# Tuning a minibinder against a DUF7508 domain-containing protein

The binder covers a patch of loops, strands and a little helix on a DUF7508 domain-containing protein from Nitrososphaerota. This surface mixes tryptophan, methionine and other nonpolar side chains with acidic and basic ones.

Target sequence: MMADNITWSDWLDYSKEQISKTPQESGVYMMHAAMKILYIGNSDNLRQTILESLNDNCTKDARRFRYSAIINHEEIKTQLLKEYQEKHDGKLPKCMESA

Starting minibinder, 77 residues with two helices: NEEDDENYLLDEQMEFGRSSISVFKQRVKESIAAYIKAGKSKKAKKKLIKKLRAARRTFLRDLRKLRKAIIKKLRKQ

The predicted pose of the binder on its target:
Amino acid sequence: MMADNITWSDWLDYSKEQISKTPQESGVYMMHAAMKILYIGNSDNLRQTILESLNDNCTKDARRFRYSAIINHEEIKTQLLKEYQEKHDGKLPKCMESA
Amino acid sequence: NEEDDENYLLDEQMEFGRSSISVFKQRVKESIAAYIKAGKSKKAKKKLIKKLRAARRTFLRDLRKLRKAIIKKLRKQ
């Protein structure tokens, strides 16, 4: 699977302290609560984007996150979402669904 | 895909398990580092013990959740 070809950080507490240690680099990230992935995203600045997610009404409920600093993050995000949807009957992660 | 229903279940539950282990290790590491930075005082020792107990409680809660999820899926088969 394409996700197996990138190097993920360890899962980290979804806290301002841990997010502030995340590199200011481009890449992909995901958040989960319990056993559910809530969001899969990409960014030109992982630290800034994940810090901003603390204020979003849905992603603020995350408990843990991880990231991978990579240049081709748009392509990789698309592949990660495709793999997620294949495993979940076409559904998106909870925080990416329309309200 | 009928190829590997057990492997598919393991992927999600394994990620949660990896997450639980990773967070526990990070919390322990940071708690010990803070204790050392505070000069290993009696006050800092009490804070360390409290943080280690909290990290352990969260880890054990995660393991109970993982066990319950595995059993529930097995009963649906």

All structures and binding outcomes here come from computation, not measurement. Each candidate is made from the current lead, initially the starting design, and compared with it.

## D62A

Q: Binder Asp62, in helix 2, forms a salt bridge with target Arg64. Briefly, what does D62A do to binding?

A: It greatly impairs predicted binding, and no reliable complex emerges. Alanine cannot pair with the arginine's positive charge, which probably explains the loss.

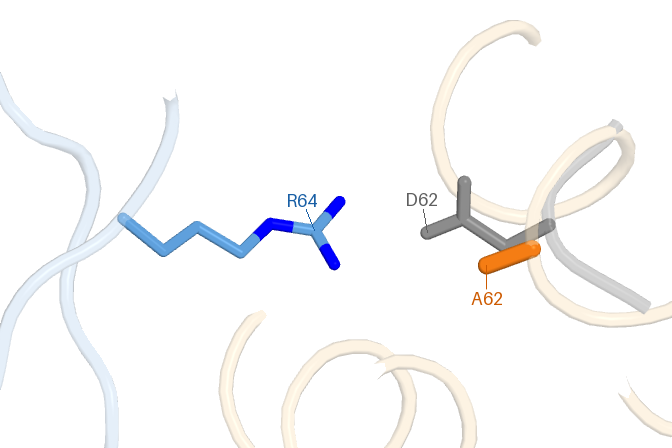
D62A overlaid on the earlier pose near target Arg64, with the old side chain gray, the new one orange and the target blue. Each close-up shows one of several predicted models, with close polar atoms joined by dashes; the text counts only contacts that most of the models share.

## R27Y

Q: Binder Arg27, in helix 1, makes a salt bridge to target Asp13. Might the R27Y variant bind more poorly?

A: Yes, far poorer binding is expected. The binder cannot be placed with confidence, likely because neutral tyrosine is a poor substitute for a positive charge beside the aspartate.

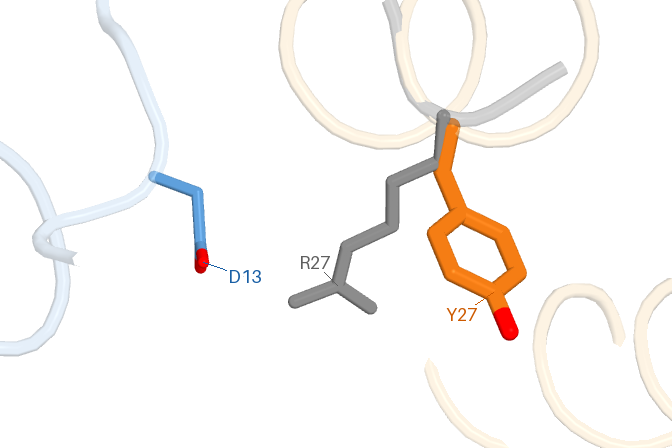
R27Y beside target Asp13.

## Y8Q

Q: Binder Tyr8, in a loop, rests against target Lys87. How does Y8Q affect affinity?

A: It has no discernible effect on computed affinity. Gln8 still lies against Lys87 and adds a hydrogen bond to its backbone, so the ring seems dispensable here. The current lead keeps tyrosine.

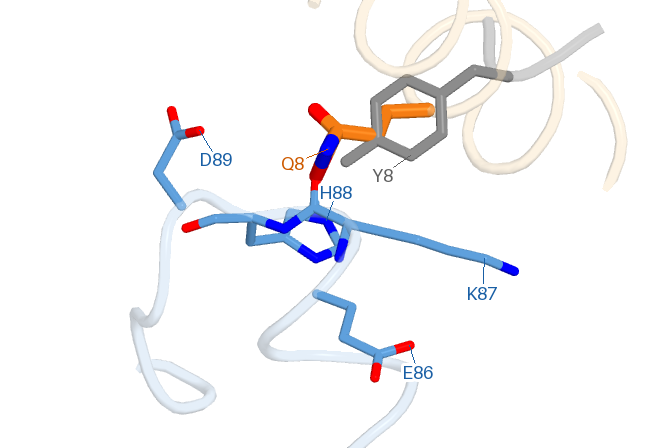
Y8Q with target Glu86, Lys87, His88 and Asp89.

## V23S

Q: Binder Val23, in helix 1, nestles against target Leu12 and Arg64. With V23S, does the binder become less sticky?

A: No, it is predicted to be about equally sticky, and valine stays. Ser23 keeps the Arg64 contact and trades Leu12 for a hydrogen bond to target Asp13. Binder Gln13 gains contact with target Met35, while binder Ser20 loses its hydrogen bond to Arg64. These changes may cancel out.

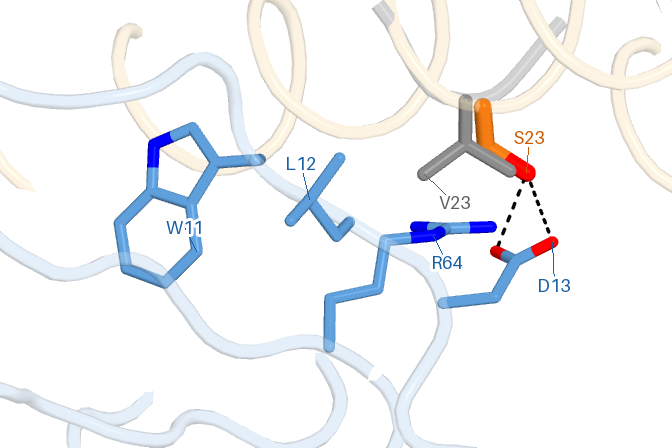
V23S among target Trp11, Leu12, Asp13 and Arg64.

## S19F

Q: Binder Ser19, in helix 1, lies against target Trp11 and hydrogen-bonds to target His32 and Arg64. Is S19F likely to strengthen binding?

A: No, predicted binding is much weaker, with no dependable bound arrangement. Phenylalanine lacks the hydroxyl for those bonds and is probably too bulky for the space.

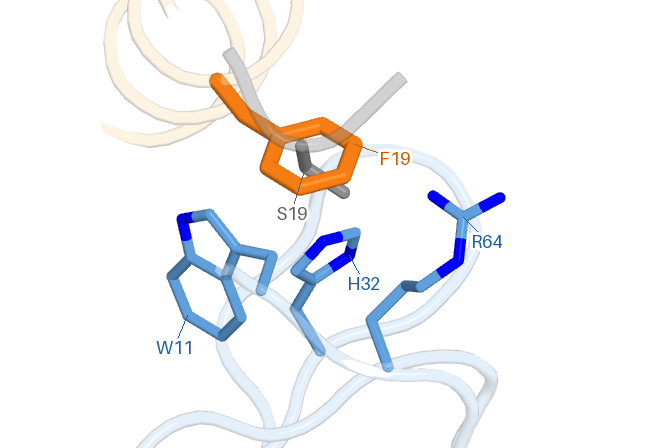
S19F with target Trp11, His32 and Arg64.

## Y8W

Q: The binder's loop residue Tyr8 leans on target Lys87. Does the binder bind better with Y8W?

A: No, modelled binding is about the same, and the mutation is set aside. Like glutamine, Trp8 touches Lys87 and bonds to its backbone; binder Gln26 also settles against target Gln18. This loop position appears tolerant.

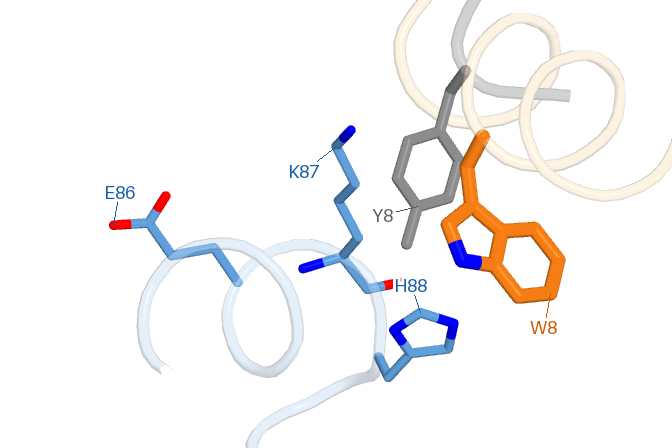
Y8W near target Glu86, Lys87 and His88.

## D62T

Q: Binder Asp62 pairs its charge with target Arg64. In short, what does D62T mean for binding?

A: It severely impairs computed binding, leaving the binder's placement uncertain. Threonine is polar but uncharged, which suggests that polarity alone cannot replace the salt bridge.

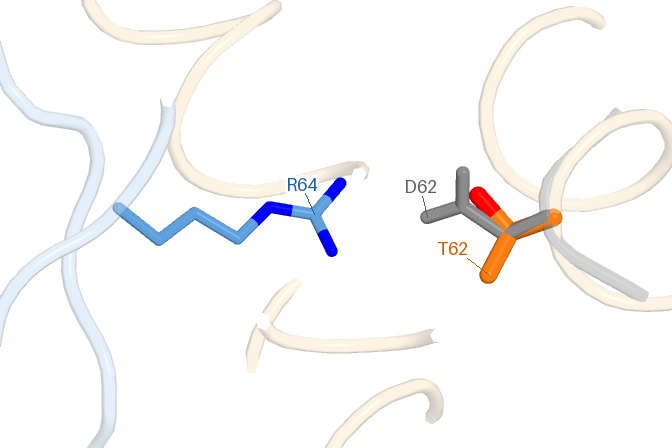
D62T overlaid on the earlier pose beside target Arg64.

## S19F and K65M

Q: Binder Ser19 contacts target Trp11, His32 and Arg64, while binder Lys65, in helix 2, grazes target Met35. Might S19F with K65M be expected to bind more poorly?

A: Yes, much poorer binding is expected, and no convincing complex is found. S19F does similar damage alone, so K65M evidently fails to rescue it; its own effect is unknown.

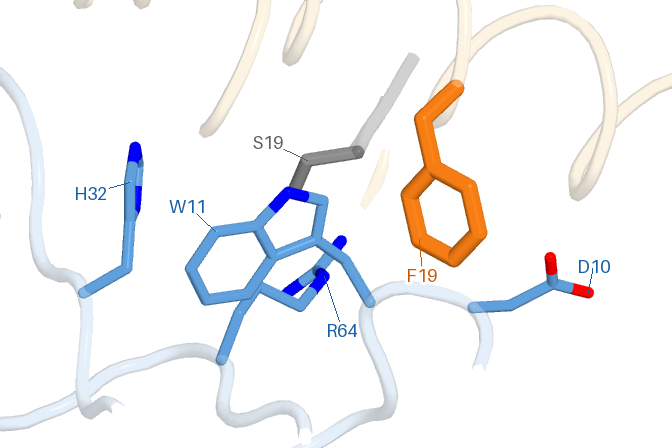
S19F with target Asp10, Trp11, His32 and Arg64.

## Q26N and R61A

Q: Binder Gln26, in helix 1, only brushes target Gln18, and binder Arg61, in helix 2, has no lasting target contact. What do Q26N and R61A together do to affinity?

A: Predicted affinity increases, and this candidate becomes the current lead. Asn26 hydrogen-bonds to Gln18, while Ala61 remains unengaged. The shorter amide may be better placed, but neither mutation can be credited separately.

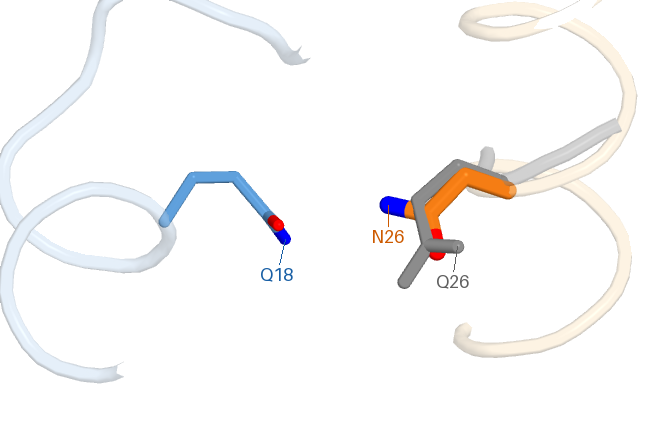
Q26N beside target Gln18.

## F16I

Q: Binder Phe16, in helix 1, sits against target Ala34 and Met35. Does F16I make the binder less sticky?

A: Yes, far less sticky in the prediction, which yields no trustworthy placement. Isoleucine is also hydrophobic, so the ring's size and flat shape probably matter.

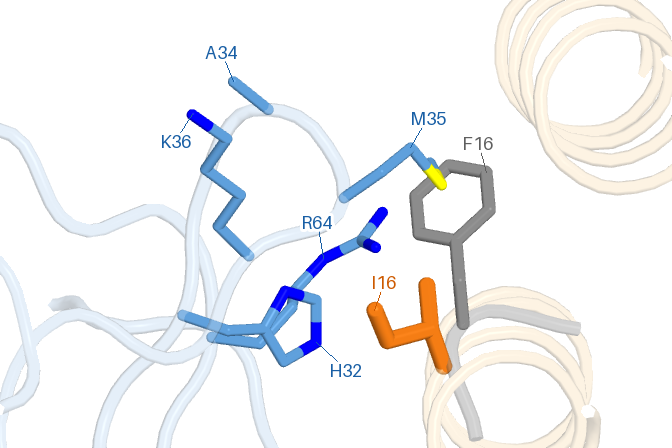
F16I with target His32, Ala34, Met35, Lys36 and Arg64.

## L9S

Q: Binder Leu9, in a loop, makes no consistent contact with the target. Is L9S likely to strengthen binding?

A: Yes, stronger binding is predicted, and L9S joins the current lead. Ser9 has no steady partner either, but neighbouring Tyr8 now rests on target Met35 and Lys36. The benefit may be indirect, through a shift in the loop.

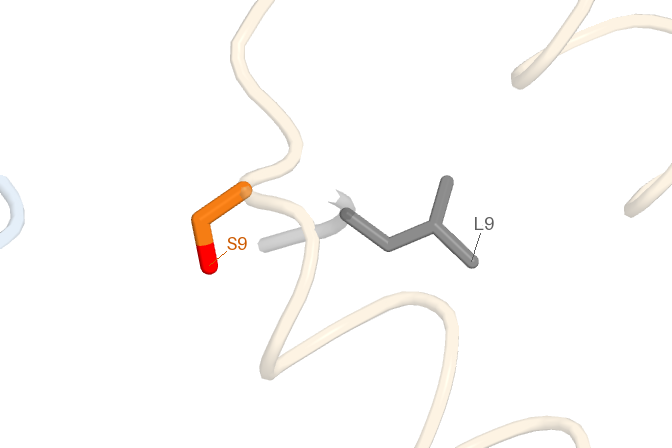
L9S, with the old binder overlaid on the new pose and no target residue near enough to draw.

## E15D

Q: Binder Glu15, in helix 1, touches and hydrogen-bonds to target Trp11 and forms a salt bridge with target Arg66. Is binding better with E15D?

A: No, it is computed to be about the same, so glutamate stays. The shorter Asp15 keeps both Trp11 contacts but loses Arg66, suggesting that this salt bridge contributes little.

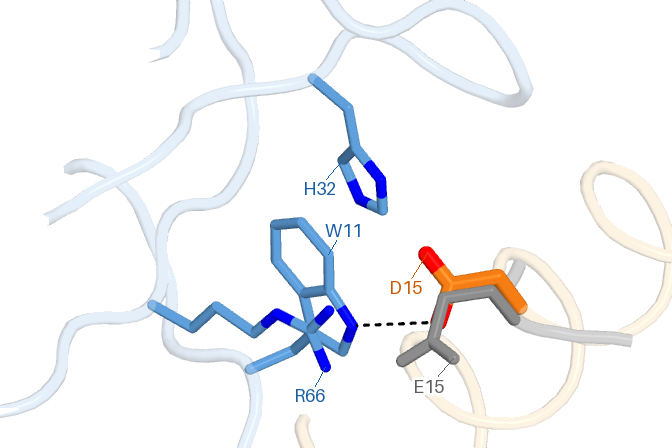
E15D with target Trp11, His32 and Arg66.

## T58S and D62F

Q: In binder helix 2, Thr58 skims target Arg64 and Asp62 forms a salt bridge with it. Briefly, what do T58S and D62F do to binding?

A: They sharply impair predicted binding. Ser58 grazes target Arg63, and Phe62 lies on target Ala34 and Met35. Binder Phe16 swaps target Ala34 for Lys36, binder Tyr8 swaps target Met35 for Ile37 and His88, and binder Ser20 loses its Arg64 bond. Given the other Asp62 replacements, the missing salt bridge is the likeliest cause, though T58S is untested alone.

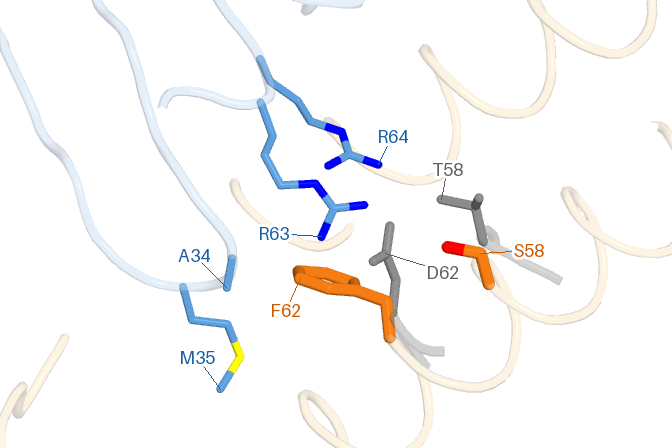
D62F and T58S with target Ala34, Met35, Arg63 and Arg64.

## G17L and N26Q

Q: In helix 1 of the current lead, Gly17 has no stable target contact, and Asn26 now only brushes target Gln18. Might G17L with N26Q bind more poorly?

A: No, similar binding is expected, and neither mutation is kept. Leu17 finds no regular partner, and Gln26 scarcely reaches Gln18. This casts doubt on the Asn26 hydrogen bond as the source of the earlier gain, which the contacts leave unexplained.

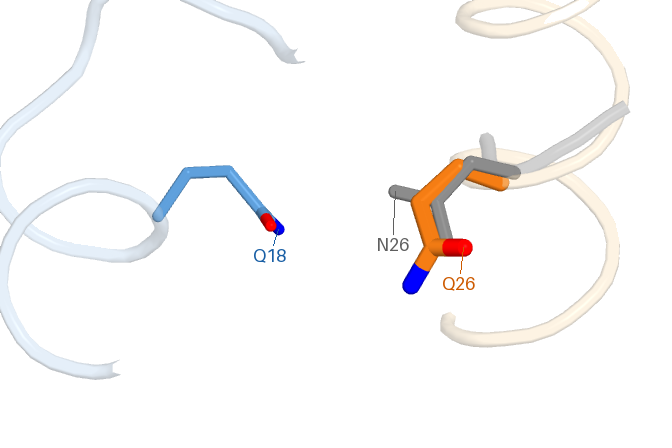
N26Q beside target Gln18.

## F16R

Q: Binder Phe16 now lies against target His32, Ala34 and Met35. What is the effect of F16R on affinity?

A: Computed affinity decreases steeply, and the bound position is uncertain. Charged, flexible arginine presumably suits this largely nonpolar spot poorly and, like isoleucine, lacks the ring.

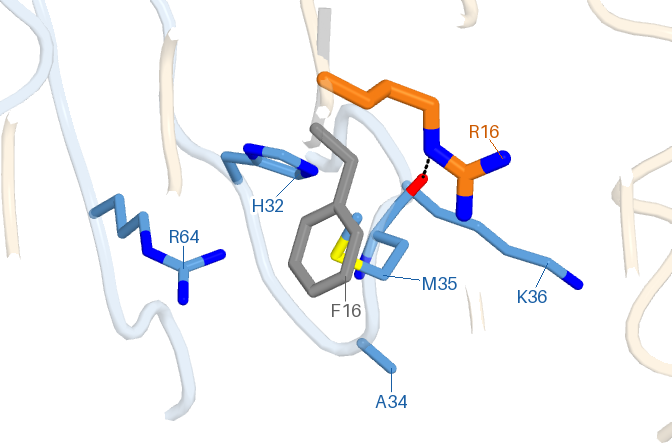
F16R with target His32, Ala34, Met35, Lys36 and Arg64.

## S20Q

Q: Binder Ser20, in helix 1, hydrogen-bonds to target Arg64. With S20Q, does the binder become less sticky?

A: Yes, it is predicted to be much less sticky. Gln20 makes only glancing contact with Arg64. The V23S candidate loses the same bond harmlessly, so glutamine's extra bulk is the more plausible cause.

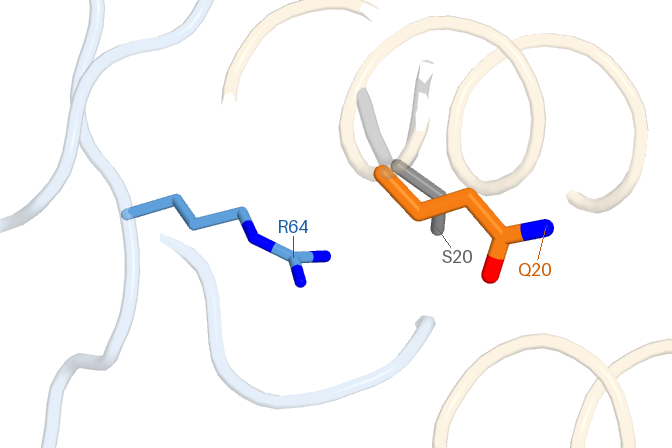
S20Q beside target Arg64.

## V23N

Q: Binder Val23 sits against target Leu12 and Arg64. Is V23N likely to strengthen binding?

A: Yes, predicted binding improves, and this candidate becomes the current lead. Asn23 keeps the Arg64 contact and hydrogen-bonds to target Asp13 and the Trp11 backbone. Serine here also reaches Asp13, so the backbone bond may make the difference.

Elsewhere, binder Glu12 gains a salt bridge to target Lys36, binder Ser19 presses against target His32, and binder Ser22 bonds to target Asp10. Binder Glu15 lets go of Trp11, and binder Ser20 loses its Arg64 bond.

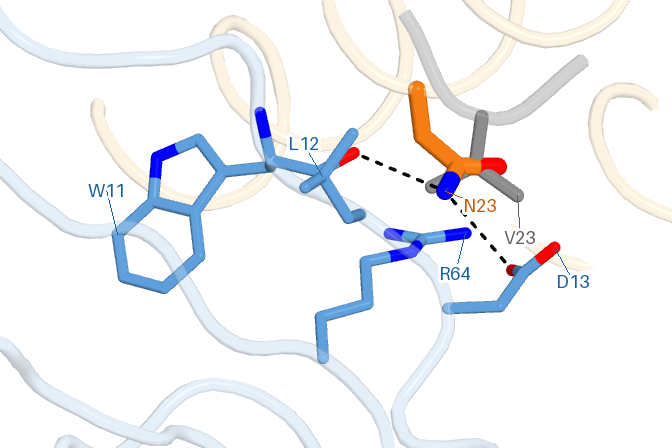
V23N among target Trp11, Leu12, Asp13 and Arg64.

## What this target wants

The best design carries L9S, V23N, Q26N and R61A. It is predicted to bind far better than the start, with a confidently modelled interface.

Final sequence: NEEDDENYSLDEQMEFGRSSISNFKNRVKESIAAYIKAGKSKKAKKKLIKKLRAARRTFLADLRKLRKAIIKKLRKQ

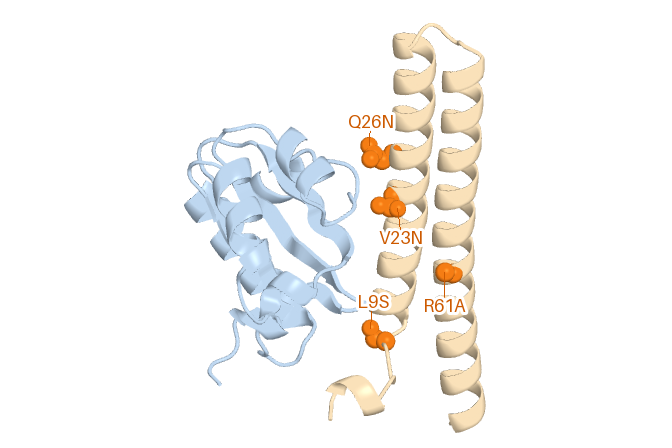
The final complex, with the target pale blue, the binder pale orange and side chains that differ from the start as orange spheres.

The predictions favor keeping two charge pairs: binder Asp62 with target Arg64, and binder Arg27 with target Asp13. Every candidate that neutralizes either fares far worse. They also favor phenylalanine at binder position 16, against target His32, Ala34 and Met35, over a branched or charged side chain.

Along helix 1, small polar residues are favored: serines at 19 and 20, where added bulk near target Arg64 is best avoided, and asparagine at 23 to bond with the target's Trp11 and Asp13. Binder positions 8 and 15 tolerate the substitutions tried, and serine is preferred to leucine at 9 despite lacking steady contact. Asn26 and Ala61 are supported only as a pair.

Other modelled contacts remain untested by mutation, including binder Lys25 with target Asp10, binder Glu30 with target Gln18 and Lys21, and binder Leu66 and Ala69 with target Met35.